Substitutions in a nanobody against an MbcA/ParS/Xre family antitoxin

The target is an MbcA/ParS/Xre antitoxin family protein from Thalassobaculum sp., possibly a single domain of it. The site is a mostly helical surface that mixes hydrophobic and charged side chains, with a few loop residues alongside. The binder is a 123-residue nanobody, numbered sequentially instead of by an antibody scheme.

Target sequence: MIAPKPATDDDRARVVTTAVLKAAEALNIGKSALGRILGLSPASVTRLGAGGQLRPGSKSYELALLLLRLYRSLDSIMGGDRALAREWMAAENRALGGRPVDRIASIVGLTEATAHVDAFRARV

Starting nanobody: QVQLVESGGGLVQAGGSLRLSCAASGATISNWVMTWFRQAPGKEREFVAAVLPGSRSTTYLPSVKGRFTISRDNAKNTVYLQMSSLKPEDTAVYYCGGLDWSSYDVSDWKTYWGQGTQVTVSS

Here is the predicted structure of the unmutated complex.
């Protein structure tokens, strides 16, 4: 029987990286758009898909956490309906001043989109 | 105390099948991101499979896609890895991992790992 390894920042980064790639796929966010959202080159996004990982503490890692929070909130509101979430990402949204998929390429837009979805979900 | 406990590993001939289980206690994992990783001797830990909440959002290491299936049973608070068409290259310790992303504050998100279960595939 092998004793569990203590969790590390590297272990967390592996899970976060995997989750954000899958969330991007679920939201129909292409490699180029994901690169803009995370502040990464297309080559870097390709490396993440081939088994690389986001560096713990990097800006790209923090942006990935924010994208995951948006995904979690959106998934909750849409009841896991992938098509509805994708439609929301691609549709013009007056409150956000554009399509969510485009708006979240900036940290202000990502924060606003997340707050917008959180307000509907949590009714704060 | 949160615990993830893997089981179902063992020795199997090439071409065979195994089903790994990851039972969680101390927390409900239905809304967690659940993963399987593996580590062969002398190699770095390698991603194998992940499932996001809602069970339709799965992903796999390319070399296992079509042979392995990750699933969850929320009623049993358990995640599975069904492995078929096993190859000697699949020999590794398999670890269940989970991301608890329930907190609004992303800085409070935590990861948990099980102890691992050995899978050995003989030629």
């Amino acid at each position: 029987m092998i004793a569990p390894k203590p969790a590390t920042d590297d272990d967390r980064a592996r899970v976060v990286t995997t989750a954000v790639l899958k969330a991007a796929e679920a939201l129909n966010i292409g490699k180029s758009a994901l690169g803009r959202i995370l502040g990464l080159s297309p080559a870097s996004v390709t490396r993440l898909g081939a088994g690389g990982q986001l560096r713990p503490g990097s800006k790209s890692y923090e942006l990935a956490l924010l994208l995951l929070r948006l995904y979690r909130s959106l998934d909750s509101i849409m009841g896991g309906d992938r098509a509805l979430a994708r439609e929301w990402m691609a549709a013009e949204n007056r409150a956000l001043g554009g399509r969510p998929v485009d708006r979240i390429a900036s940290i202000v837009g990502l924060t606003e989109a997340t707050a917008h979805v959180d307000a509907f979900r949590a009714r704060v | 105390q949160v615990q993830l406990v893997e089981s179902g590993g063992g020795l199997v001939q090439a071409g065979g099948s195994l089903r790994l289980s990851c039972a969680a206690s101390g927390a409900t994992i239905s809304n967690w991101v659940m993963t399987w990783f593996r580590q062969a001797p002398g190699k770095e830990r390698e991603f194998v499979a992940a499932v996001l909440p809602g069970s339709r959002s799965t992903t796999y290491l390319p070399s296992v896609k079509g042979r392995f299936t990750i699933s969850r049973d929320n009623a049993k608070n358990t995640v599975y890895l069904q492995m078929s068409s096993l190859k000697p290259e699949d020999t590794a310790v398999y670890y269940c991992g989970g991301l608890d992303w329930s907190s609004y504050d992303v800085s409070d998100w935590k990861t948990y790992w099980g102890q691992g279960t050995q899978v050995t595939v003989s030629s």

Every structure and every effect on binding here comes from computation, not experiment. Each step makes substitutions in the parent, meaning the best design so far, and is judged against it.

Step 1. In the L52K+T111S variant, the predicted interaction is greatly weakened, and no reliable pose emerges. In the parent, L52 of CDR2 rests against target A19, K22 and Y71, while T111 of CDR3 touches target R12. Lysine would put a positive charge beside the target's own K22, a plausible problem, though the serine may contribute too. The starting design remains the parent.

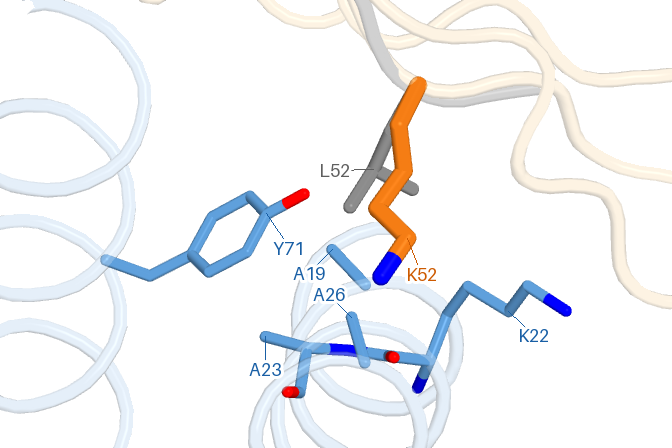
L52K overlaid on the parent's pose near target A19, K22, A23 and Y71, with the old side chain gray, the new one orange and target residues blue. Throughout, dashed lines are the polar contacts of just the one model drawn; only those that persist from model to model count as bonds in the text.

Step 2. Once S57D is introduced, the nanobody becomes a tighter binder in the model. This CDR2 serine touched target K22 and hydrogen-bonded to target Y71. Aspartate keeps the first contact and trades the second for a salt bridge with target R82. An acid seems to suit this basic corner in the current background, and S57D is carried forward.

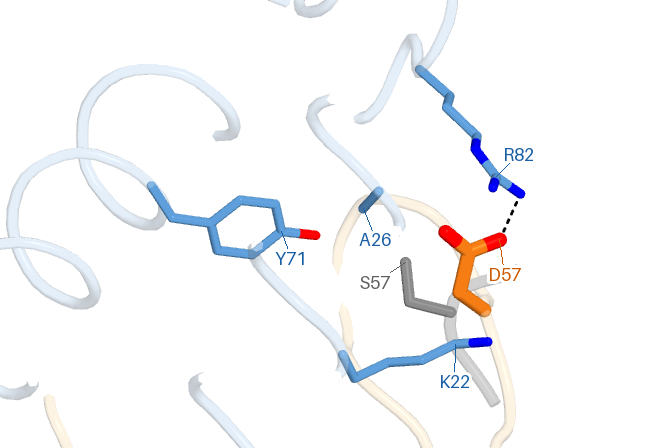
S57D with target K22, A26, Y71 and R82.

Step 3. With L99S, the modelled complex seems much more loosely bound, and its arrangement is uncertain. L99 of CDR3 lies against target V15. A small polar serine probably leaves that hydrophobic side chain poorly covered, so the leucine stays.

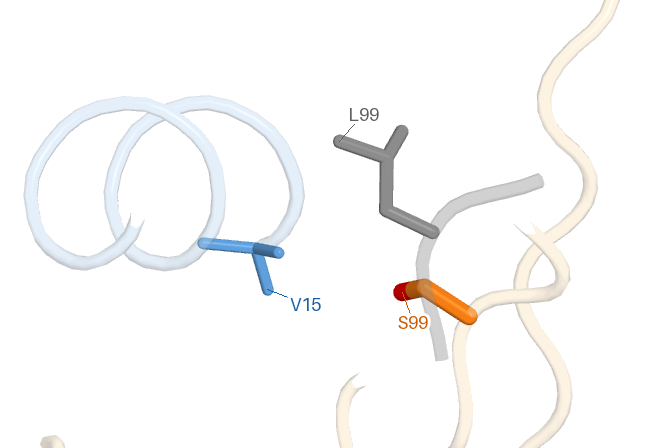
L99S with target V15.

Step 4. S102Y+W109E is predicted to reduce affinity sharply, leaving no trustworthy pose. Both positions are in CDR3. The S102 backbone hydrogen-bonded to target R72, while W109 covered target L65, L68 and R69 and made a backbone hydrogen bond to target R12. Putting a carboxylate against two leucines is the likelier fault, but the pair is tested together, and both are dropped.

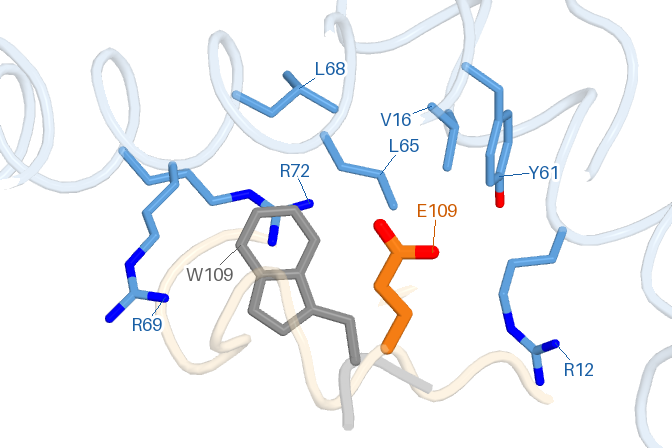
W109E with target R12, L65, L68 and R69.

Step 5. Following G54Y+K110E, the target is expected to be bound far worse than by the parent, with no dependable pose. G54 of CDR2 only grazed target D75 and G80, and K110 of CDR3 only grazed target R12, so lost contacts explain little. Tyrosine might crowd the loop, or the charge reversal might unsettle CDR3. Neither is kept.

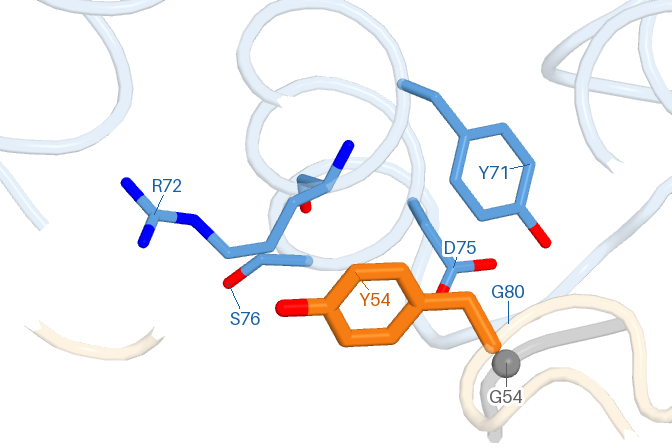
G54Y overlaid on the parent's pose near target Y71, R72, D75 and G80.

Step 6. If L52G+T111S goes ahead, the parent is predicted to be the better binder by far, and the variant cannot be placed with confidence. Glycine removes the side chain that met target K22, A23 and Y71. Serine removes a methyl group from T111, which touched target R12 and V15. Since this step and step 1 share T111S, neither isolates position 52. The parent stands.

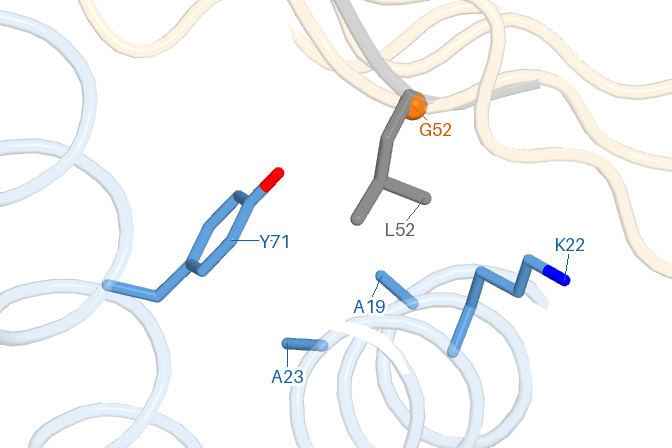
L52G overlaid on the parent's pose near target A19, K22, A23 and Y71.

Step 7. In the P53E+S102Y variant, the computed interaction is weakened. P53 of CDR2 brushed target D75, and glutamate merely brushes target D75 and R72. Y102 keeps the backbone hydrogen bond to target R72, but neighboring S103 loses its own. New contacts from binder D57 to target Y71 and from binder Y104 to target R121 apparently do not compensate, and the pair is discarded. A pose survives with Y102 here, which points toward W109E as the larger problem in step 4.

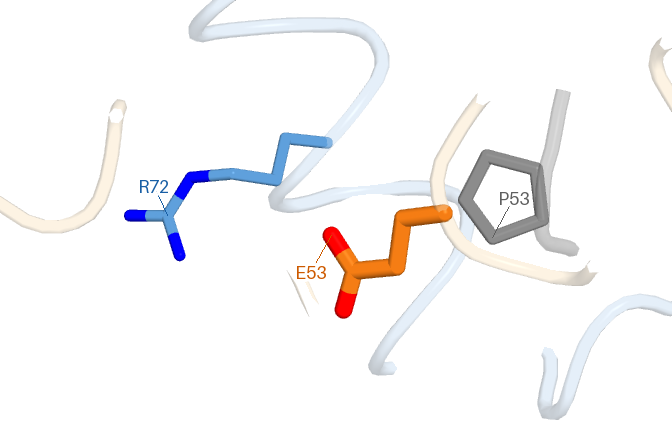
P53E with target R72.

Step 8. Once L52A+D57G is introduced, the nanobody is predicted to be a much weaker binder, without a credible pose. Alanine shortens the side chain facing target K22, A23 and Y71, and glycine cannot form the salt bridge to target R82. CDR2 thus gives up hydrophobic surface and a charge pair at once, and the costs cannot be separated. Both are rejected.

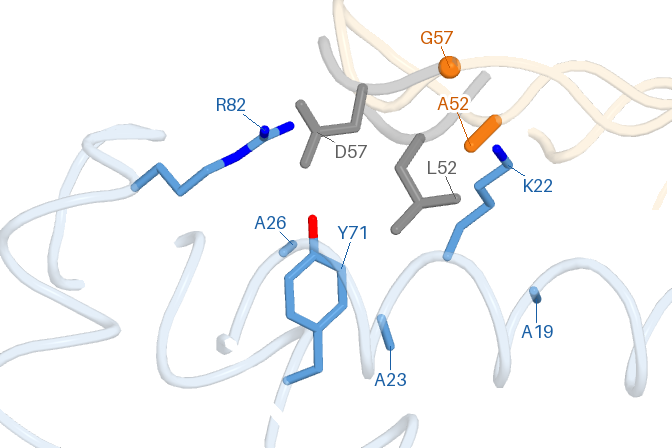
L52A+D57G with target K22, A23, Y71 and R82.

Step 9. With L52D, the modelled complex seems far more loosely bound, again with no reliable pose. This time position 52 changes alone. Aspartate fails even with target K22 nearby, suggesting that the spot needs nonpolar bulk against target A23, Y71 and the hydrocarbon stem of K22. That reading also fits the lysine, glycine and alanine variants. L52 stays.

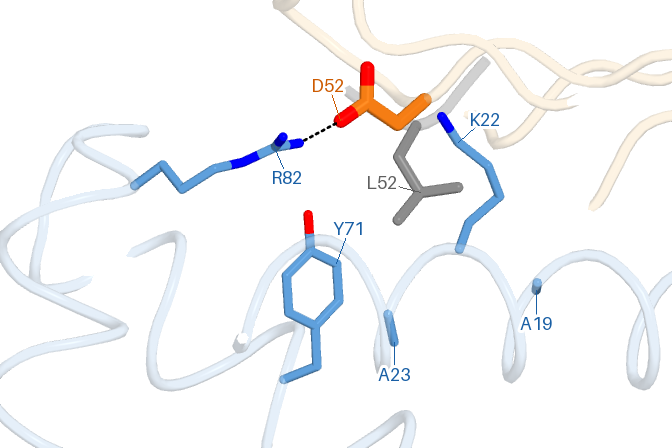
L52D with target A19, K22, A23, Y71 and R82.

Step 10. D57H+S102G is predicted to reduce affinity. Histidine loses the salt bridge to target R82 and makes only glancing contacts there and around target K22 and Y71. G102 retains the backbone hydrogen bond to target R72. The visible loss is at position 57, but glycine could also loosen CDR3. The parent is unchanged.

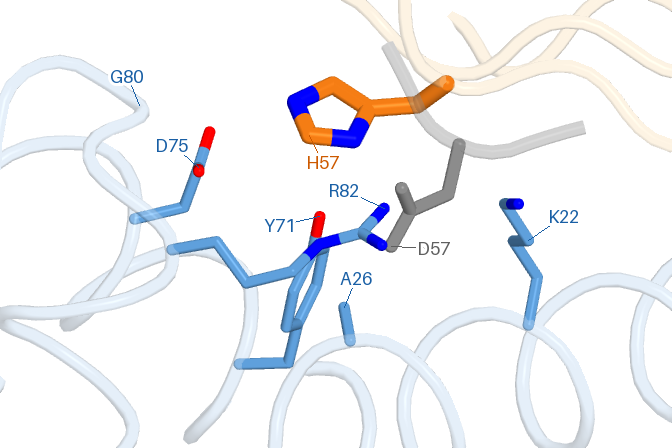
D57H with target K22, Y71, D75, G80 and R82.

Step 11. Following W101L+Y104K, the target is expected to be bound far better than by the parent. In CDR3, W101 spanned target L68, Y71 and R72, whereas leucine keeps just the side-chain contact and backbone hydrogen bond with R72. K104 still lies against target R69, but lacks the tyrosine's backbone bond to it and its contact with target D118. Elsewhere, binder D57 gains a hydrogen bond to target Y71, and binder S103 loses its backbone bond to target R72. These mostly reduced contacts do not explain the gain, though shedding two bulky rings may help the loop settle. Both substitutions are carried forward and share the credit.

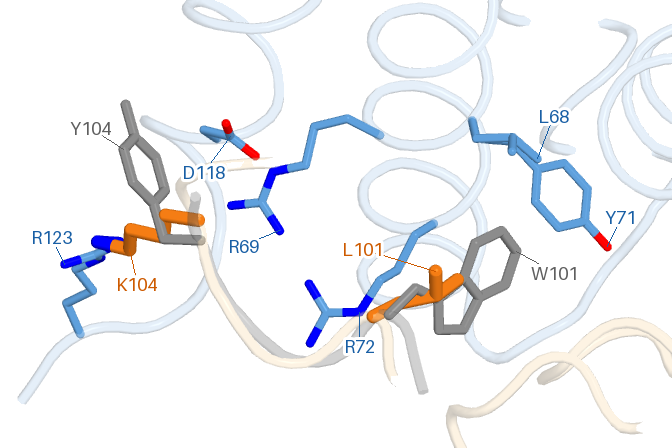
W101L+Y104K with target L68, R69, Y71, R72 and D118.

Step 12. If W109F goes ahead, the parent is predicted to be outperformed. Phenylalanine preserves the backbone hydrogen bond to target R12 and the contacts with target L65 and R69. It no longer reaches target L68, and binder K104 loses its contact with target R69. With no contact gained, a better fit for the smaller nonpolar ring is only an inference. W109F joins the parent.

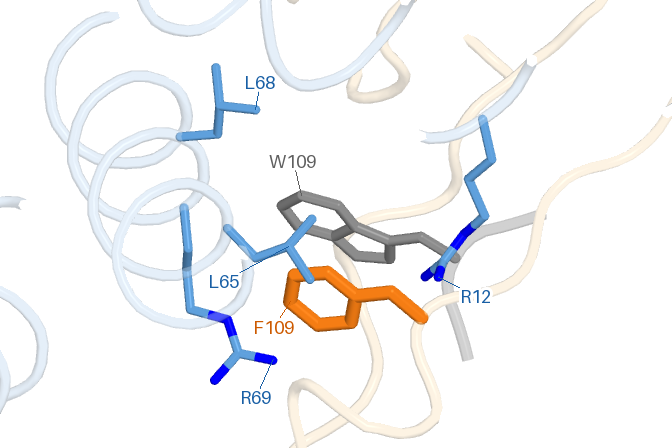
W109F with target R12, L65, L68 and R69.

Step 13. In the V106A variant, the predicted interaction is essentially preserved. V106 of CDR3 touches target L65 and L66, and alanine reaches only L66. Valine's extra bulk seems to matter little, but with no clear gain the parent keeps it.

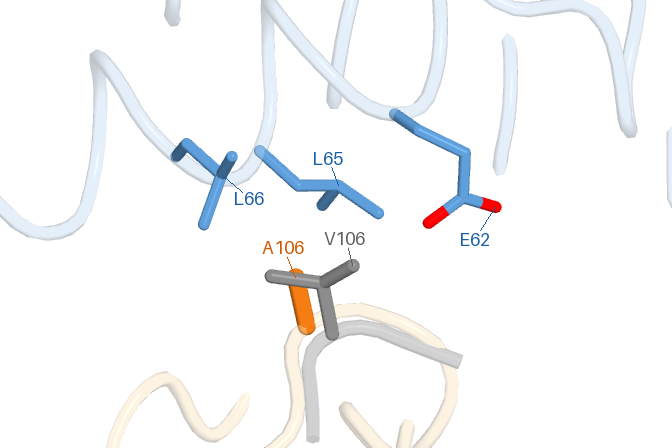
V106A with target E62, L65 and L66.

Step 14. Once T28S+D57S is introduced, the nanobody becomes a tighter binder in the model. Position 28 in CDR1 makes no consistent target contact with either residue. Restoring S57 keeps the contact with target K22 but gives up the salt bridge to target R82 and the hydrogen bond to target Y71. The contacts do not account for the improvement. The benefit from step 2 may have depended on the earlier CDR3, or T28S may act indirectly. Both are carried forward.

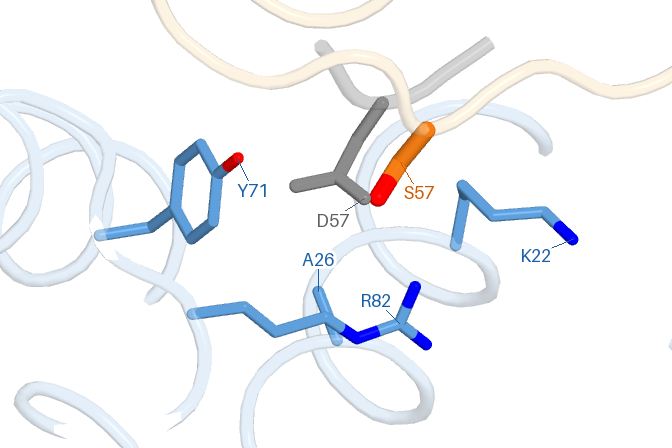
D57S with target K22, A26, Y71 and R82.

Step 15. With L101V+F109Y, the modelled complex seems much more loosely bound. Valine keeps the backbone hydrogen bond to target R72 but loses the side-chain contacts that leucine makes in this parent with target L68 and R72. Tyrosine still touches target L65, but loses target R69 and the backbone bond to target R12. Binder F37, P53 and Y95 also lose contacts while T35 gains one, suggesting a wider shift. Valine's shorter reach, tyrosine's hydroxyl or both could be responsible, and neither is kept.

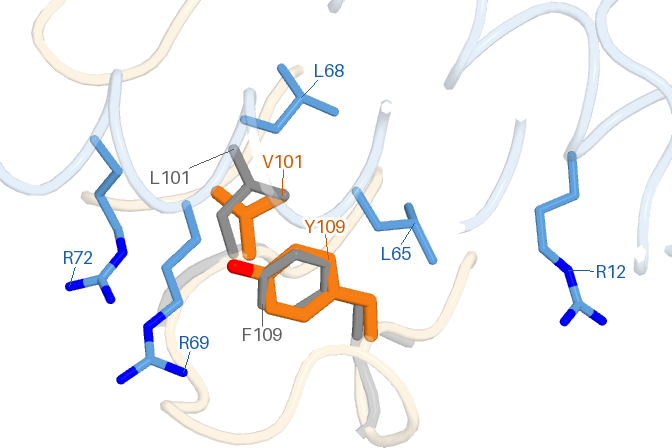
L101V+F109Y with target R12, L65, L68, R69 and R72.

Step 16. L99F is predicted to reduce affinity. Phenylalanine still meets target V15, but the surroundings rearrange. Binder V33, F37 and L101 lose contacts with target A19, R14 and R72 respectively, while binder T35, P53 and R56 gain others. Together with L99S, this suggests that the position needs a hydrophobic side chain of about leucine's size. L99 stays.

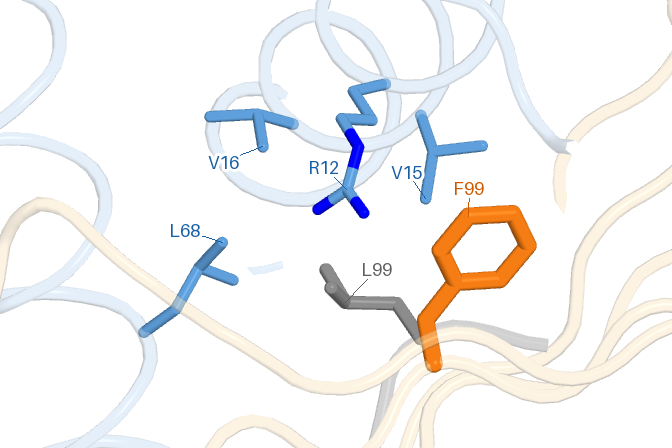
L99F with target R12, V15, V16 and L68.

The best design overall comes from step 14 and carries T28S+W101L+Y104K+W109F, with position 57 back at serine. It is predicted to bind far better than the start, and its interface is modelled with confidence.

Final nanobody: QVQLVESGGGLVQAGGSLRLSCAASGASISNWVMTWFRQAPGKEREFVAAVLPGSRSTTYLPSVKGRFTISRDNAKNTVYLQMSSLKPEDTAVYYCGGLDLSSKDVSDFKTYWGQGTQVTVSS

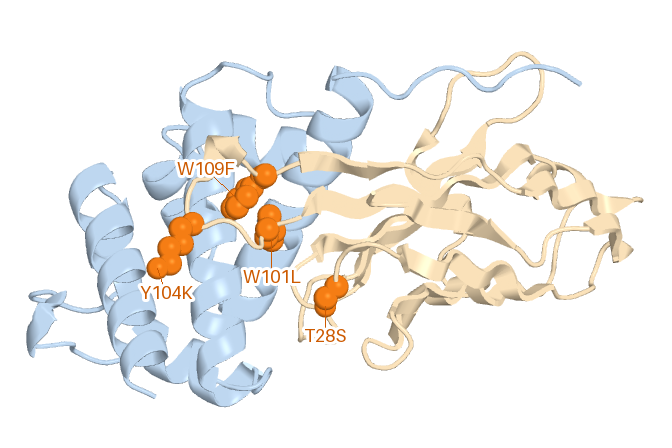
The whole final complex, with the target pale blue, the binder pale orange and side chains that differ from the start shown as orange spheres.

For this target, the predictions favor well-sized hydrophobic side chains at the core of the interface. That means binder L52 against target A19, K22, A23 and Y71, binder L99 against target V15, and binder F109 against target L65 and R69. They also favor L101, facing target L68 and R72, together with K104 beside target R69, although those two were introduced only as a pair. Backbone hydrogen bonds to target R12, K22, R69 and R72 support the modelled pose. So do the untested framework residues F37, F47 and W113 around target D11, R14, V15 and T18, and binder R45 with its salt bridge to target D11.

There is more latitude at binder position 106, which accepts alanine, and at 57, where aspartate and serine each appear in an improved design. The predictions argue against charged or very small residues at 52 and against serine or phenylalanine at 99. Less firmly, because these changes came in pairs, they disfavor glutamate or tyrosine at 109 and valine at 101. Although the site is rich in arginine, nonpolar fit appears a more dependable guide than adding acidic residues.